Client: The target is a DUF4325 domain-containing protein from Acidithiobacillus: MTTSTGIFRVRMRSQFPMATRLNGMDAREYLLSMLREHDVVVLDFENSAPTPSFADECVGRLAQTLGFGSFKSRIRMANVPSPAKPLIKHVVMRRTREVAVP

The starting antibody Fv, with heavy (HC) and light (LC) chains each numbered sequentially, is: VH: QVQLQQSGPRLVRPSQTLSLTCAISGDSVSSSIYRWSWIRQSPSRGLEWLGYTRYYKKLSDDYAVSVKSRITVNPDTSRNQFTLQLNSVTPEDTALYYCARRTFELKNIIFAFQYWGQGTLVTVSS VL: QSALTQPASVSGSPGQSITISCTGTSSDIEFYGFISWYQQHPDKAPKVLLYEVSKRASGVSSRFSGSKSGNTASLTISGLQAEDQADYHCSSLVSSNQWVFGGGTKLTVL

Folding the sequences together gives this model.
């Protein structure tokens, strides 16, 4: 059982179906639980692209929940295929600029 | 304002267990948003992080590789303190020992040790 | 040897600026950016100055600033004052999930 609290790597392709909003929600909740145990979570995309809906629900809304400052500090991305980089940047920037809705 | 007050013996014999205590005022050792650490300082190795504990999870592996086979860091909620136990000490464990706190809050994490105890110089010798 | 390398000593005159370097592996400092800096006066505990390269801790003067380039982080102290004479330590969380410290730098104010 790994109990290190420093840096934790999540193999996104291996652990999640990277499509649909429902799967994005489940992945986001897992990542939030890891952030309660680890200082930094590395999202390793294993050179696989998420769909836009998964990216927004998992990564975009994660950034919204943490706030941009905490997201930049605590989340790192690895092995993101070049076509997916603009998508991920877009969903993060969009969600961190939205006004919170009750 | 949080304060960390250290206590414990200043002389320990080789092969014995070094035990130190860090009493906390102004905060709770049981708070889920803090990590409570021990850090030591010696002329030969400088500052050395030893490990930390957190209250709400039964974990053992948040220790420095160099000492993890010999170290235990435990919270004590009834006295609002946490302890260091270092087994099988040698003269190389002679150091000034500090306890310290780091903030580990979901949205407000600090990647540094913000609050430190006063330090306890521990000598390991016959 | 420490995983983070600092010069053993630096010196400066009041009013000048000085810089203390901290060099580690290129993947850790460059990728994570978790360098923190501590000031330690004789017989005192370290006091955090900066974290995450350049973020100042609460109550720390803007005379203290931080930067990084590649695998080297730097602490700059501008407007040097006599009370700045102390030891300075860098620290980082590294990829082996350990907190490491540099060997420390003694600053002498002439």
């Amino acid at each position: 059982m790994t109990t290190s609290t420093g840096i934790f790597r999540v193999r996104m392709r291996s652990q999640f179906p990277m499509a649909t909003r429902l799967n994005g929600m489940d992945a986001r909740e897992y990542l939030l639980s890891m952030l309660r145990e680890h200082d930094v979570v590395v999202l390793d995309f294993e050179n696989s692209a998420p769909t836009p809906s998964f990216a927004d629900e998992c990564v975009g809304r994660l950034a919204q929940t943490l706030g941009f400052g905490s997201f930049k500090s605590r989340i790192r991305m690895a092995n993101v295929p070049s076509p997916a980089k603009p998508l991920i940047k877009h969903v993060v920037m969009r969600r961190t600029r939205e006004v919170a809705v009750p | 304002q949080v304060q960390l007050q250290q206590s414990g013996p200043r002389l320990v014999r080789p092969s014995q267990t070094l035990s130190l205590t860090c009493a906390i005022s102004g905060d709770s050792v049981s708070s889920s948003i803090y990590r409570w650490s021990w850090i030591r300082q010696s002329p030969s190795r400088g500052l050395e992080w030893l490990g930390y504990t957190r209250y709400y999870k039964k974990l053992s592996d948040d220790y420095a590789v160099s000492v993890k086979s010999r170290i235990t860091v435990n919270p004590d909620t009834s006295r609002n303190q946490f302890t260091l136990q270092l087994n099988s000490v040698t003269p190389e464990d002679t150091a000034l020992y500090y306890c310290a706190r780091r903030t580990f809050e979901l949205k407000n994490i600090i990647f540094a040790f913000q609050y430190w105890g006063q330090g306890t110089l521990v000598t390991v010798s016959s | 040897q420490s995983a983070l390398t600092q010069p053993a000593s630096v010196s400066g005159s009041p009013g000048q600026s000085i810089t203390i370097s901290c060099t580690g592996t290129s993947s850790d400092i460059e990728f994570y950016g978790f360098i923190s800096w501590y000031q330690q006066h004789p017989d005192k505990a370290p006091k955090v100055l900066l974290y995450e390269v350049s973020k100042r801790a609460s109550g720390v003067s803007s005379r203290f600033s931080g930067s990084k380039s590649g695998n080297t982080a730097s602490l700059t102290i501008s407007g040097l004052q006599a009370e700045d004479q102390a030891d300075y330590h860098c620290s980082s969380l590294v990829s082996s999930n350990q907190w490491v410290f540099g060997g420390g730098t003694k600053l002498t104010v002439l």

Consultant: Every structure and binding outcome here is predicted, and none is measured.

Client: Does LC p.Phe34Gly/p.Glu52Asp hurt binding?

Consultant: No, predicted binding is essentially unchanged, and the start remains the incumbent. LC Phe34 in CDR-L1 rests against target Val40, and LC Glu52 in CDR-L2 hydrogen-bonds to target Ser73. Neither smaller replacement holds a contact, but LC Tyr32 takes up target Val40 and LC Glu30 gains a salt bridge to target Arg76, which may compensate.

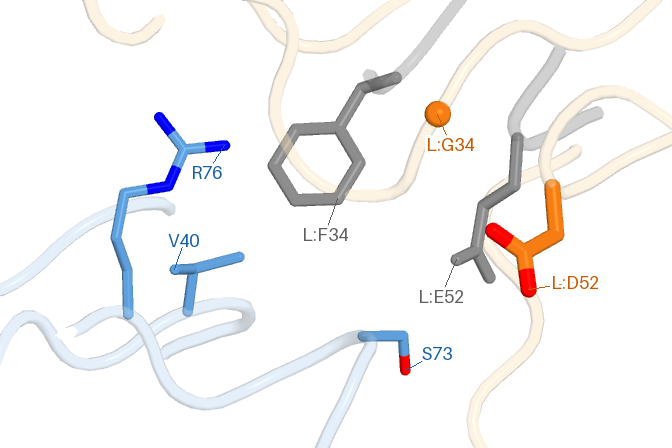
LC p.Phe34Gly/p.Glu52Asp near target Val40, Ser73 and Arg76, with old side chains gray, new ones orange and target residues blue. Each close-up shows one of several predicted models, with close polar atoms joined by dashes; only those that persist from model to model count as bonds in the text.

Client: Does LC p.Tyr32Pro/p.Leu93Val give better affinity than the incumbent has?

Consultant: No, far poorer predicted affinity. LC Tyr32 lies against target Ile7 and Arg76, its backbone bonding to the latter, while LC Leu93 in CDR-L3 covers target Gly6, Ile7 and Asp39. The variant has no reliable modelled placement. Proline removes the aromatic ring and valine shortens the reach, so either could be responsible.

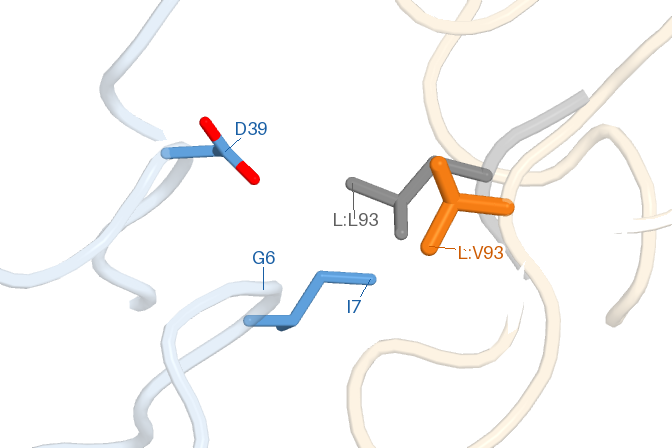
LC p.Leu93Val, overlaid on the earlier design's pose, with target Gly6, Ile7 and Asp39.

Client: HC p.Arg102Glu: good idea or bad idea for binding?

Consultant: Bad idea; predicted binding drops. HC Arg102 in CDR-H3 forms a salt bridge with target Asp39. The variant's pose is uncertain, but glutamate would put two negative charges together, probably turning attraction into repulsion.

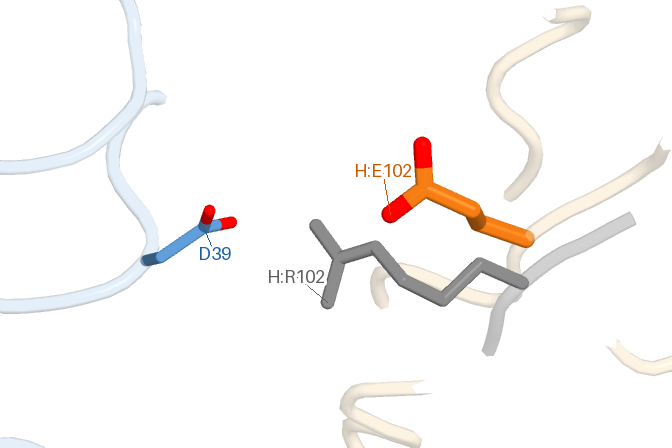
HC p.Arg102Glu beside target Asp39.

Client: Does the antibody bind better with HC p.Ile109Val/LC p.Asn97Ile?

Consultant: Yes, it is predicted to bind better, and this becomes the incumbent. In CDR-H3, HC Ile109 touches target Asp39 and Arg74, whereas valine keeps only Arg74. In CDR-L3, LC Asn97 hydrogen-bonds to target Ser4 and Ile7, whereas isoleucine has no stable contact. Elsewhere, HC Arg35 gains a bond to the backbone of target Glu37, and HC Asp61 meets target Thr5. The local losses do not explain the gain, and neither mutation can be credited alone.

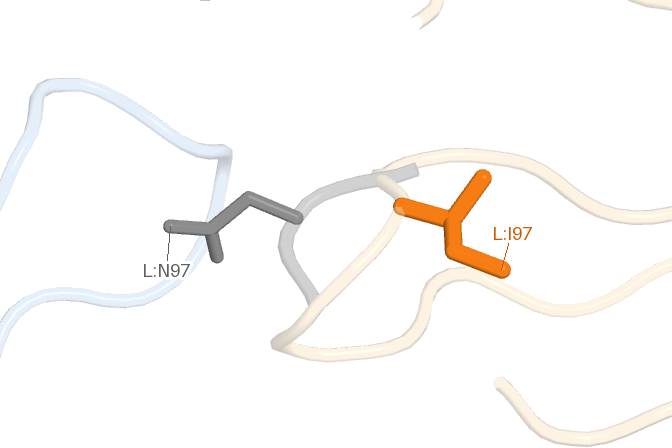
LC p.Asn97Ile, with the old binder overlaid on the new pose and no target residue near enough to draw.

Client: In your view, is LC p.Phe31Trp a gain or a loss for binding?

Consultant: Seemingly neither; the prediction is a wash, so phenylalanine stays. Either ring at this CDR-L1 position leans on target Arg76. The tryptophan variant adds a backbone hydrogen bond to that residue without evident benefit.

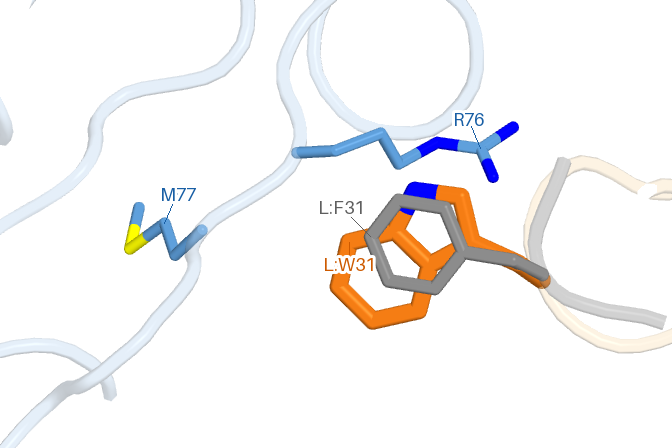
LC p.Phe31Trp with target Arg76 and Met77.

Client: Does HC p.Arg35Ser/p.Phe104Asn hurt binding?

Consultant: Yes, it hurts predicted binding badly. HC Arg35 in CDR-H1 bonds to the backbone of target Glu37 and pairs with target Asp39; serine does neither. HC Phe104 in CDR-H3 spreads across target Arg36, His38 and Asp39, while asparagine offers only a hydrogen bond to Asp39. The pose also shifts. Lost charge pairing and lost ring packing may both contribute.

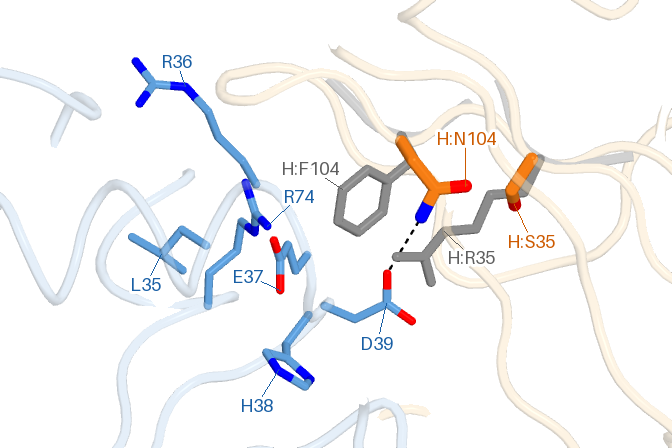
HC p.Arg35Ser/p.Phe104Asn with target Leu35 through Asp39 and Arg74.

Client: Does HC p.Phe104Met/p.Leu106Phe give better affinity than the incumbent has?

Consultant: No, much poorer computed affinity. HC Leu106, also in CDR-H3, nestles among target helix residues Leu32, Leu35, Arg36 and Leu66. Phenylalanine may crowd this largely hydrophobic patch, while methionine at HC 104 gives up the flat ring. With no dependable pose for the variant, both explanations are tentative.

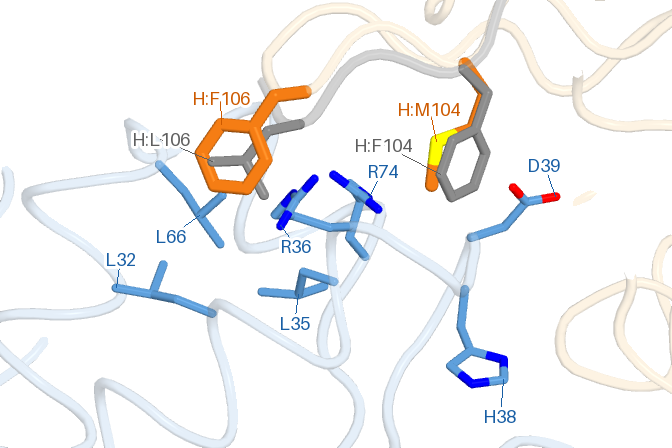
HC p.Phe104Met/p.Leu106Phe amid target Leu32, Leu35, Arg36, His38, Asp39 and Leu66.

Client: And HC p.Val109Pro, good idea or bad?

Consultant: Bad idea; expected binding falls sharply. HC Val109 sits against target Arg74, and the proline variant cannot be placed with confidence. Proline restricts the backbone and removes its amide hydrogen, which could distort CDR-H3.

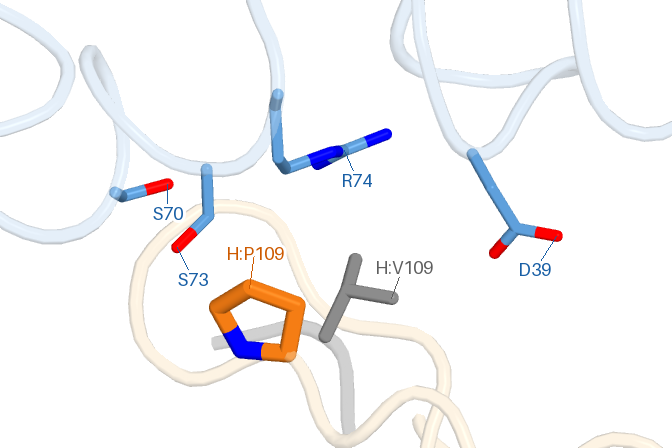
HC p.Val109Pro near target Asp39, Ser70, Ser73 and Arg74.

Client: Does the antibody bind better with HC p.Phe111Lys?

Consultant: No, about the same in the prediction, so the incumbent stands. HC Phe111 in CDR-H3 contacts target Asp39 and Val40. Lysine instead hydrogen-bonds to target Ser73, including its backbone, and LC Tyr32 picks up target Val42. Polar contacts apparently can substitute for this ring.

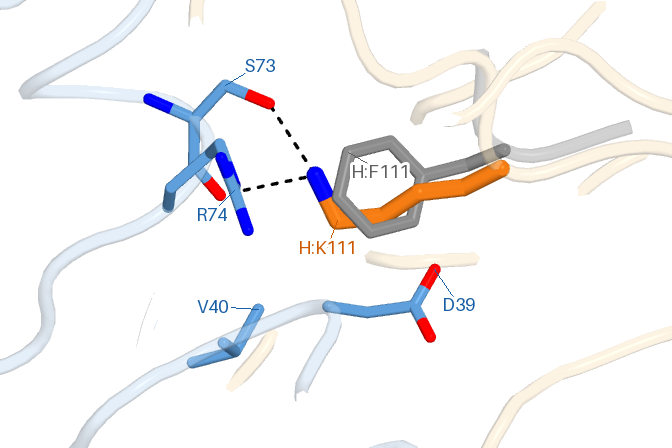
HC p.Phe111Lys with target Asp39, Val40, Ser73 and Arg74.

Client: Would you call HC p.Phe104Tyr a gain or a loss?

Consultant: Seemingly a large loss in predicted binding. Tyrosine adds only a hydroxyl to the ring lying on target Arg36, His38 and Asp39, yet no convincing pose emerges. The site may lack room for that group, or a hydrogen-bond partner to offset burying it.

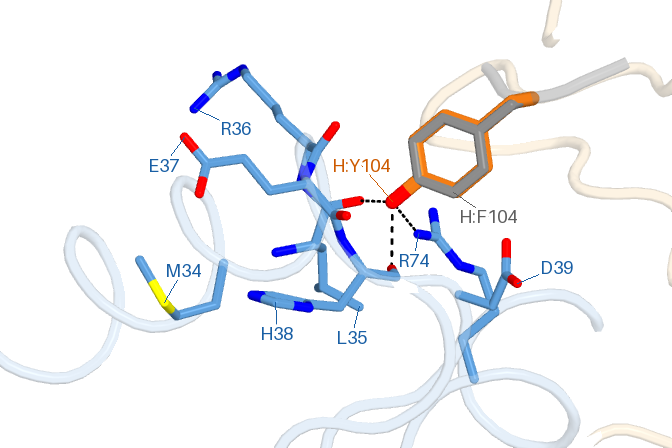
HC p.Phe104Tyr with target Met34 through Asp39 and Arg74.

Client: Does HC p.Arg54Phe hurt binding?

Consultant: No, it helps predicted binding and joins the incumbent. HC Arg54 in CDR-H2 has a salt bridge to target Glu37, whereas phenylalanine merely grazes target Arg36. However, HC Tyr56 now packs against and hydrogen-bonds to that arginine, and HC Asp62 reaches target Ser4. The benefit may come from the loop settling differently. A salt bridge can also be worth little, because forming it strips water from both charges.

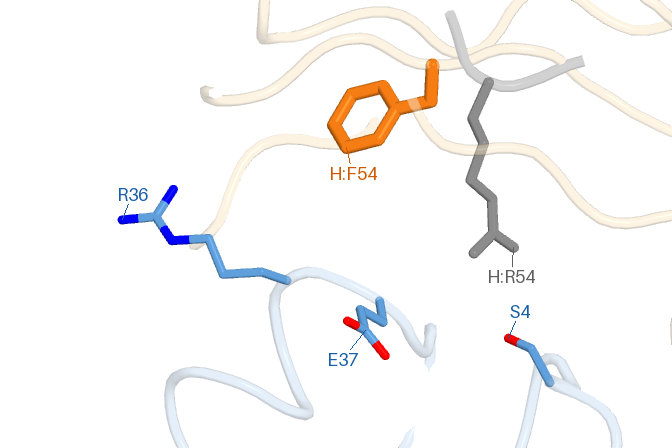
HC p.Arg54Phe near target Ser4, Arg36 and Glu37.

Client: Does LC p.Phe34Tyr give better affinity than the incumbent has?

Consultant: No, about equal modelled affinity, so the incumbent is unchanged. LC Phe34 touches target Val40 and Arg76. Tyrosine keeps Val40 and hydrogen-bonds to target Arg76 and the Ser73 backbone. Meanwhile LC Phe31 loses target Arg76, and LC Gln98 loses target Ser4 and Thr5, perhaps cancelling the benefit.

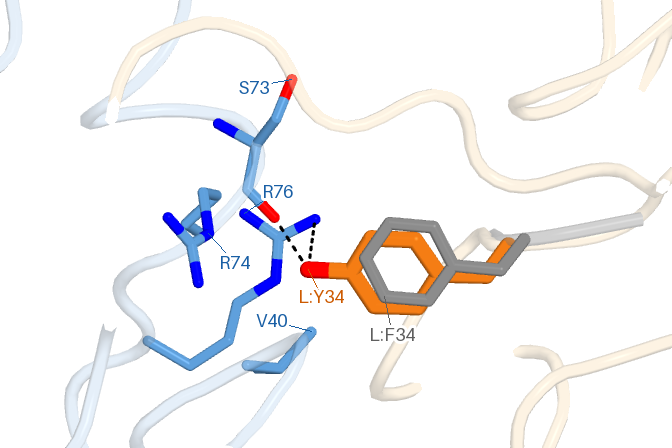
LC p.Phe34Tyr with target Val40, Ser73, Arg74 and Arg76.

Client: LC p.Leu93Thr/p.Ile97Gln: good idea or bad idea?

Consultant: Bad idea; predicted binding drops steeply. LC Leu93 covers target Gly6, Ile7 and Asp39, but the smaller, polar threonine only brushes Asp39. Neither residue at LC 97 holds a target contact. Lost hydrophobic packing is a plausible cause, though the glutamine could matter too.

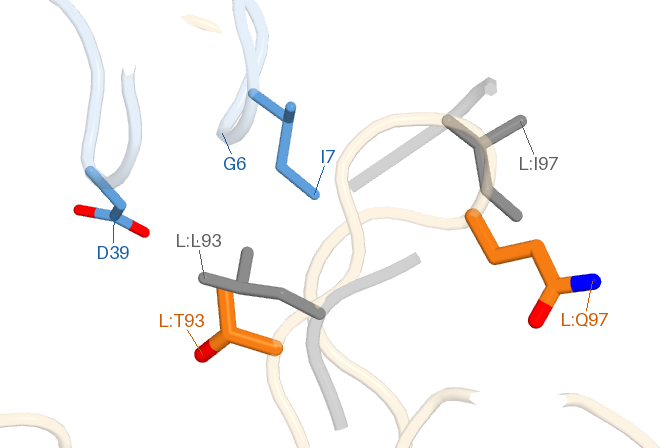
LC p.Leu93Thr/p.Ile97Gln near target Gly6, Ile7 and Asp39.

Client: Does the antibody bind better with LC p.Ile97Leu?

Consultant: No, it is predicted to bind far worse. LC Ile97 has no lasting contact, and leucine just skims target Gly6. Nearby, LC Leu93 loses target Ile7 and LC Gln98 loses its bond to the target Ser4 backbone. Isoleucine branches closer to the backbone than leucine, glutamine or asparagine, so it may help shape CDR-L3. Direct contacts do not explain so large a drop.

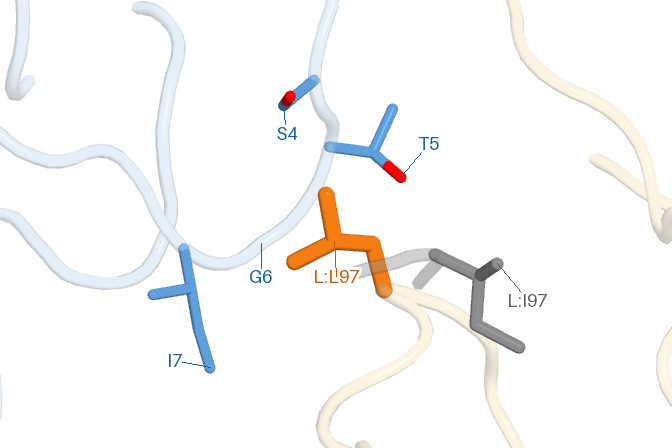
LC p.Ile97Leu beside target Ser4 through Ile7.

Client: Is HC p.Leu106Ile a gain or a loss, in your view?

Consultant: Seemingly a loss in computed binding. In the incumbent, HC Leu106 reaches target Leu32, Arg36 and Leu66. Isoleucine keeps the backbone hydrogen bond to target Arg74 but packs only against target Leu35, and HC Tyr56 lets go of target Arg36. The patch appears to select for shape as well as hydrophobicity.

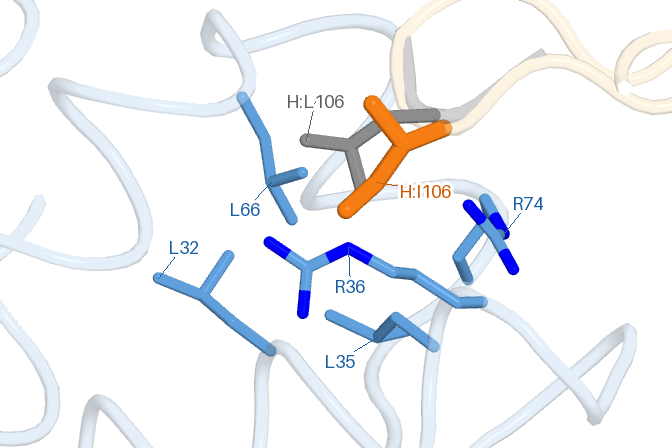
HC p.Leu106Ile among target Leu32, Leu35, Arg36, Leu66 and Arg74.

Client: Does HC p.Arg102Glu/LC p.Gln98Glu hurt binding?

Consultant: Yes, predicted binding suffers severely. HC Arg102 pairs with target Asp39, while LC Gln98 in CDR-L3 engages target Ser4 and Thr5. The variant has no trustworthy pose. Charge reversal opposite the aspartate probably hurts again, but the incumbent has changed since that mutation appeared alone, so LC Glu98's share is unclear.

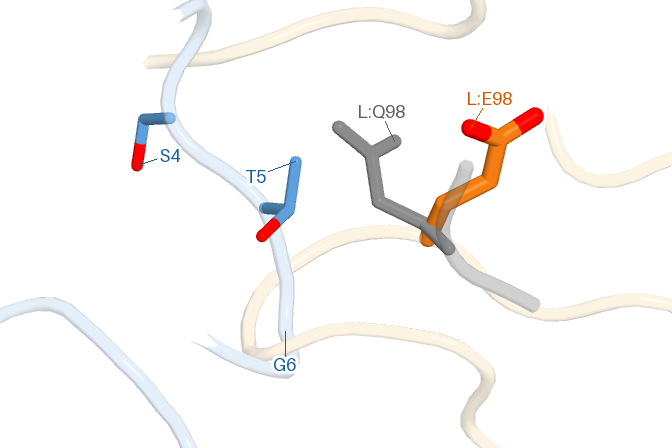
LC p.Gln98Glu, overlaid on the earlier design's pose, with target Ser4, Thr5 and Gly6.

Client: Does HC p.Arg102Gly/LC p.Tyr32Ala give better affinity than the incumbent has?

Consultant: No, far poorer expected affinity. Glycine cannot form the salt bridge to target Asp39, and alanine lacks the CDR-L1 ring that covers target Ile7, Val42 and Arg76. The variant's placement is unresolved, and either truncation could account for the decline.

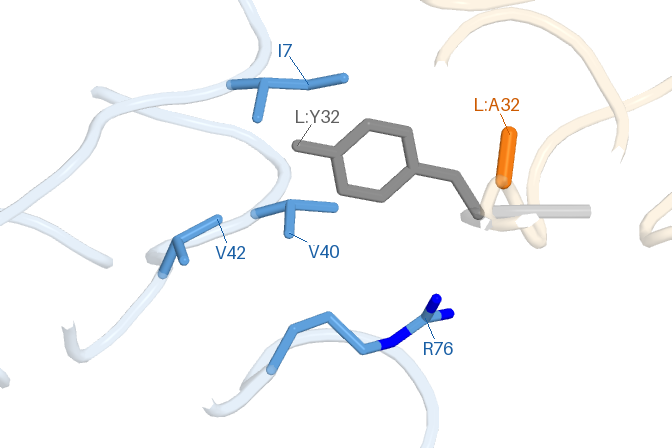
LC p.Tyr32Ala, overlaid on the earlier design's pose, with target Ile7, Val40, Val42 and Arg76.

Client: HC p.Ile33Asp/LC p.Phe34Tyr: good idea or bad idea?

Consultant: Good idea; predicted affinity rises, and both mutations are kept. LC Tyr34 retains phenylalanine's packing against target Val40 and Arg76, adding hydrogen bonds to target Arg76 and the Ser73 backbone. Neither residue at HC 33, in CDR-H1, steadily touches the target. Nearby, HC Arg35 trades target Glu37 and Asp39 for the Arg36 backbone, while HC Tyr52 and Phe54 engage target Ser4. Since the tyrosine alone is neutral, the aspartate seems to help indirectly, by itself or in combination with it.

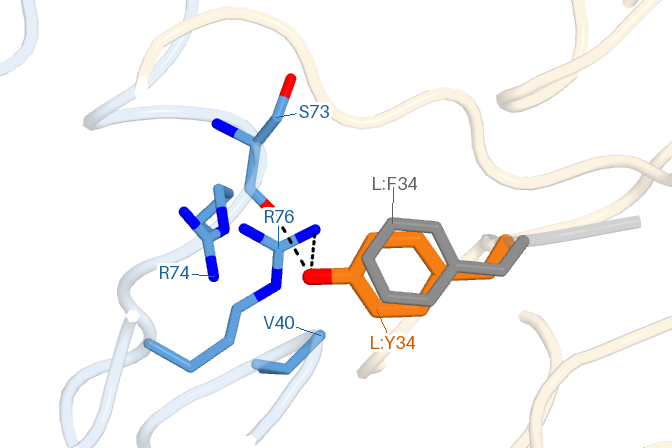
LC p.Phe34Tyr beside target Val40, Ser73, Arg74 and Arg76.

Client: Which design is best overall?

Consultant: The one carrying HC p.Ile33Asp/p.Arg54Phe/p.Ile109Val and LC p.Phe34Tyr/p.Asn97Ile. It has a confidently modelled interface and is predicted to bind far better than the start: VH: QVQLQQSGPRLVRPSQTLSLTCAISGDSVSSSDYRWSWIRQSPSRGLEWLGYTFYYKKLSDDYAVSVKSRITVNPDTSRNQFTLQLNSVTPEDTALYYCARRTFELKNVIFAFQYWGQGTLVTVSS VL: QSALTQPASVSGSPGQSITISCTGTSSDIEFYGYISWYQQHPDKAPKVLLYEVSKRASGVSSRFSGSKSGNTASLTISGLQAEDQADYHCSSLVSSIQWVFGGGTKLTVL

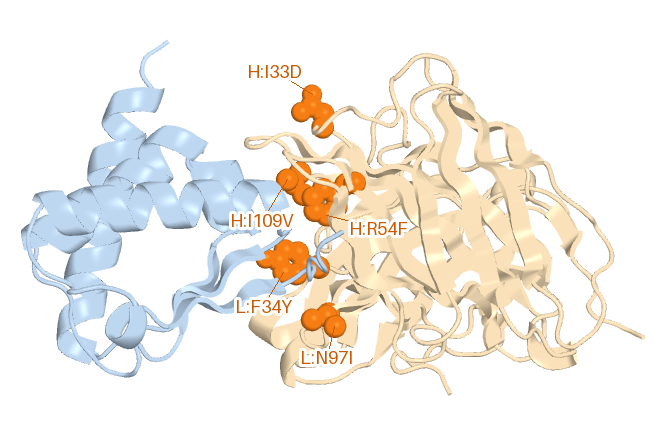
The whole final complex, with the target pale blue, the binder pale orange and side chains that differ from the start as orange spheres.

Client: What does this target want from a binder?

Consultant: The predictions favor a CDR-H3 with a positive arginine at HC 102 facing target Asp39, an unsubstituted phenylalanine ring at HC 104 over target Arg36, His38 and Asp39, and leucine at HC 106 against the target's hydrophobic helix patch. They also favor aromatic LC Tyr32 and aliphatic LC Leu93 around target Ile7, though that evidence comes from paired mutations.

Supporting positions seem to matter beyond their own contacts: the predictions prefer HC Phe54, LC Ile97, and HC Asp33 together with LC Tyr34. There is more latitude at LC 31, 34 and 52 and at HC 111, and extra hydrogen bonds alone do not ensure a gain.

The predictions disfavor a negative charge at HC 102, a hydroxyl on the HC 104 ring, proline at HC 109, and treating leucine and isoleucine as interchangeable at HC 106 or LC 97.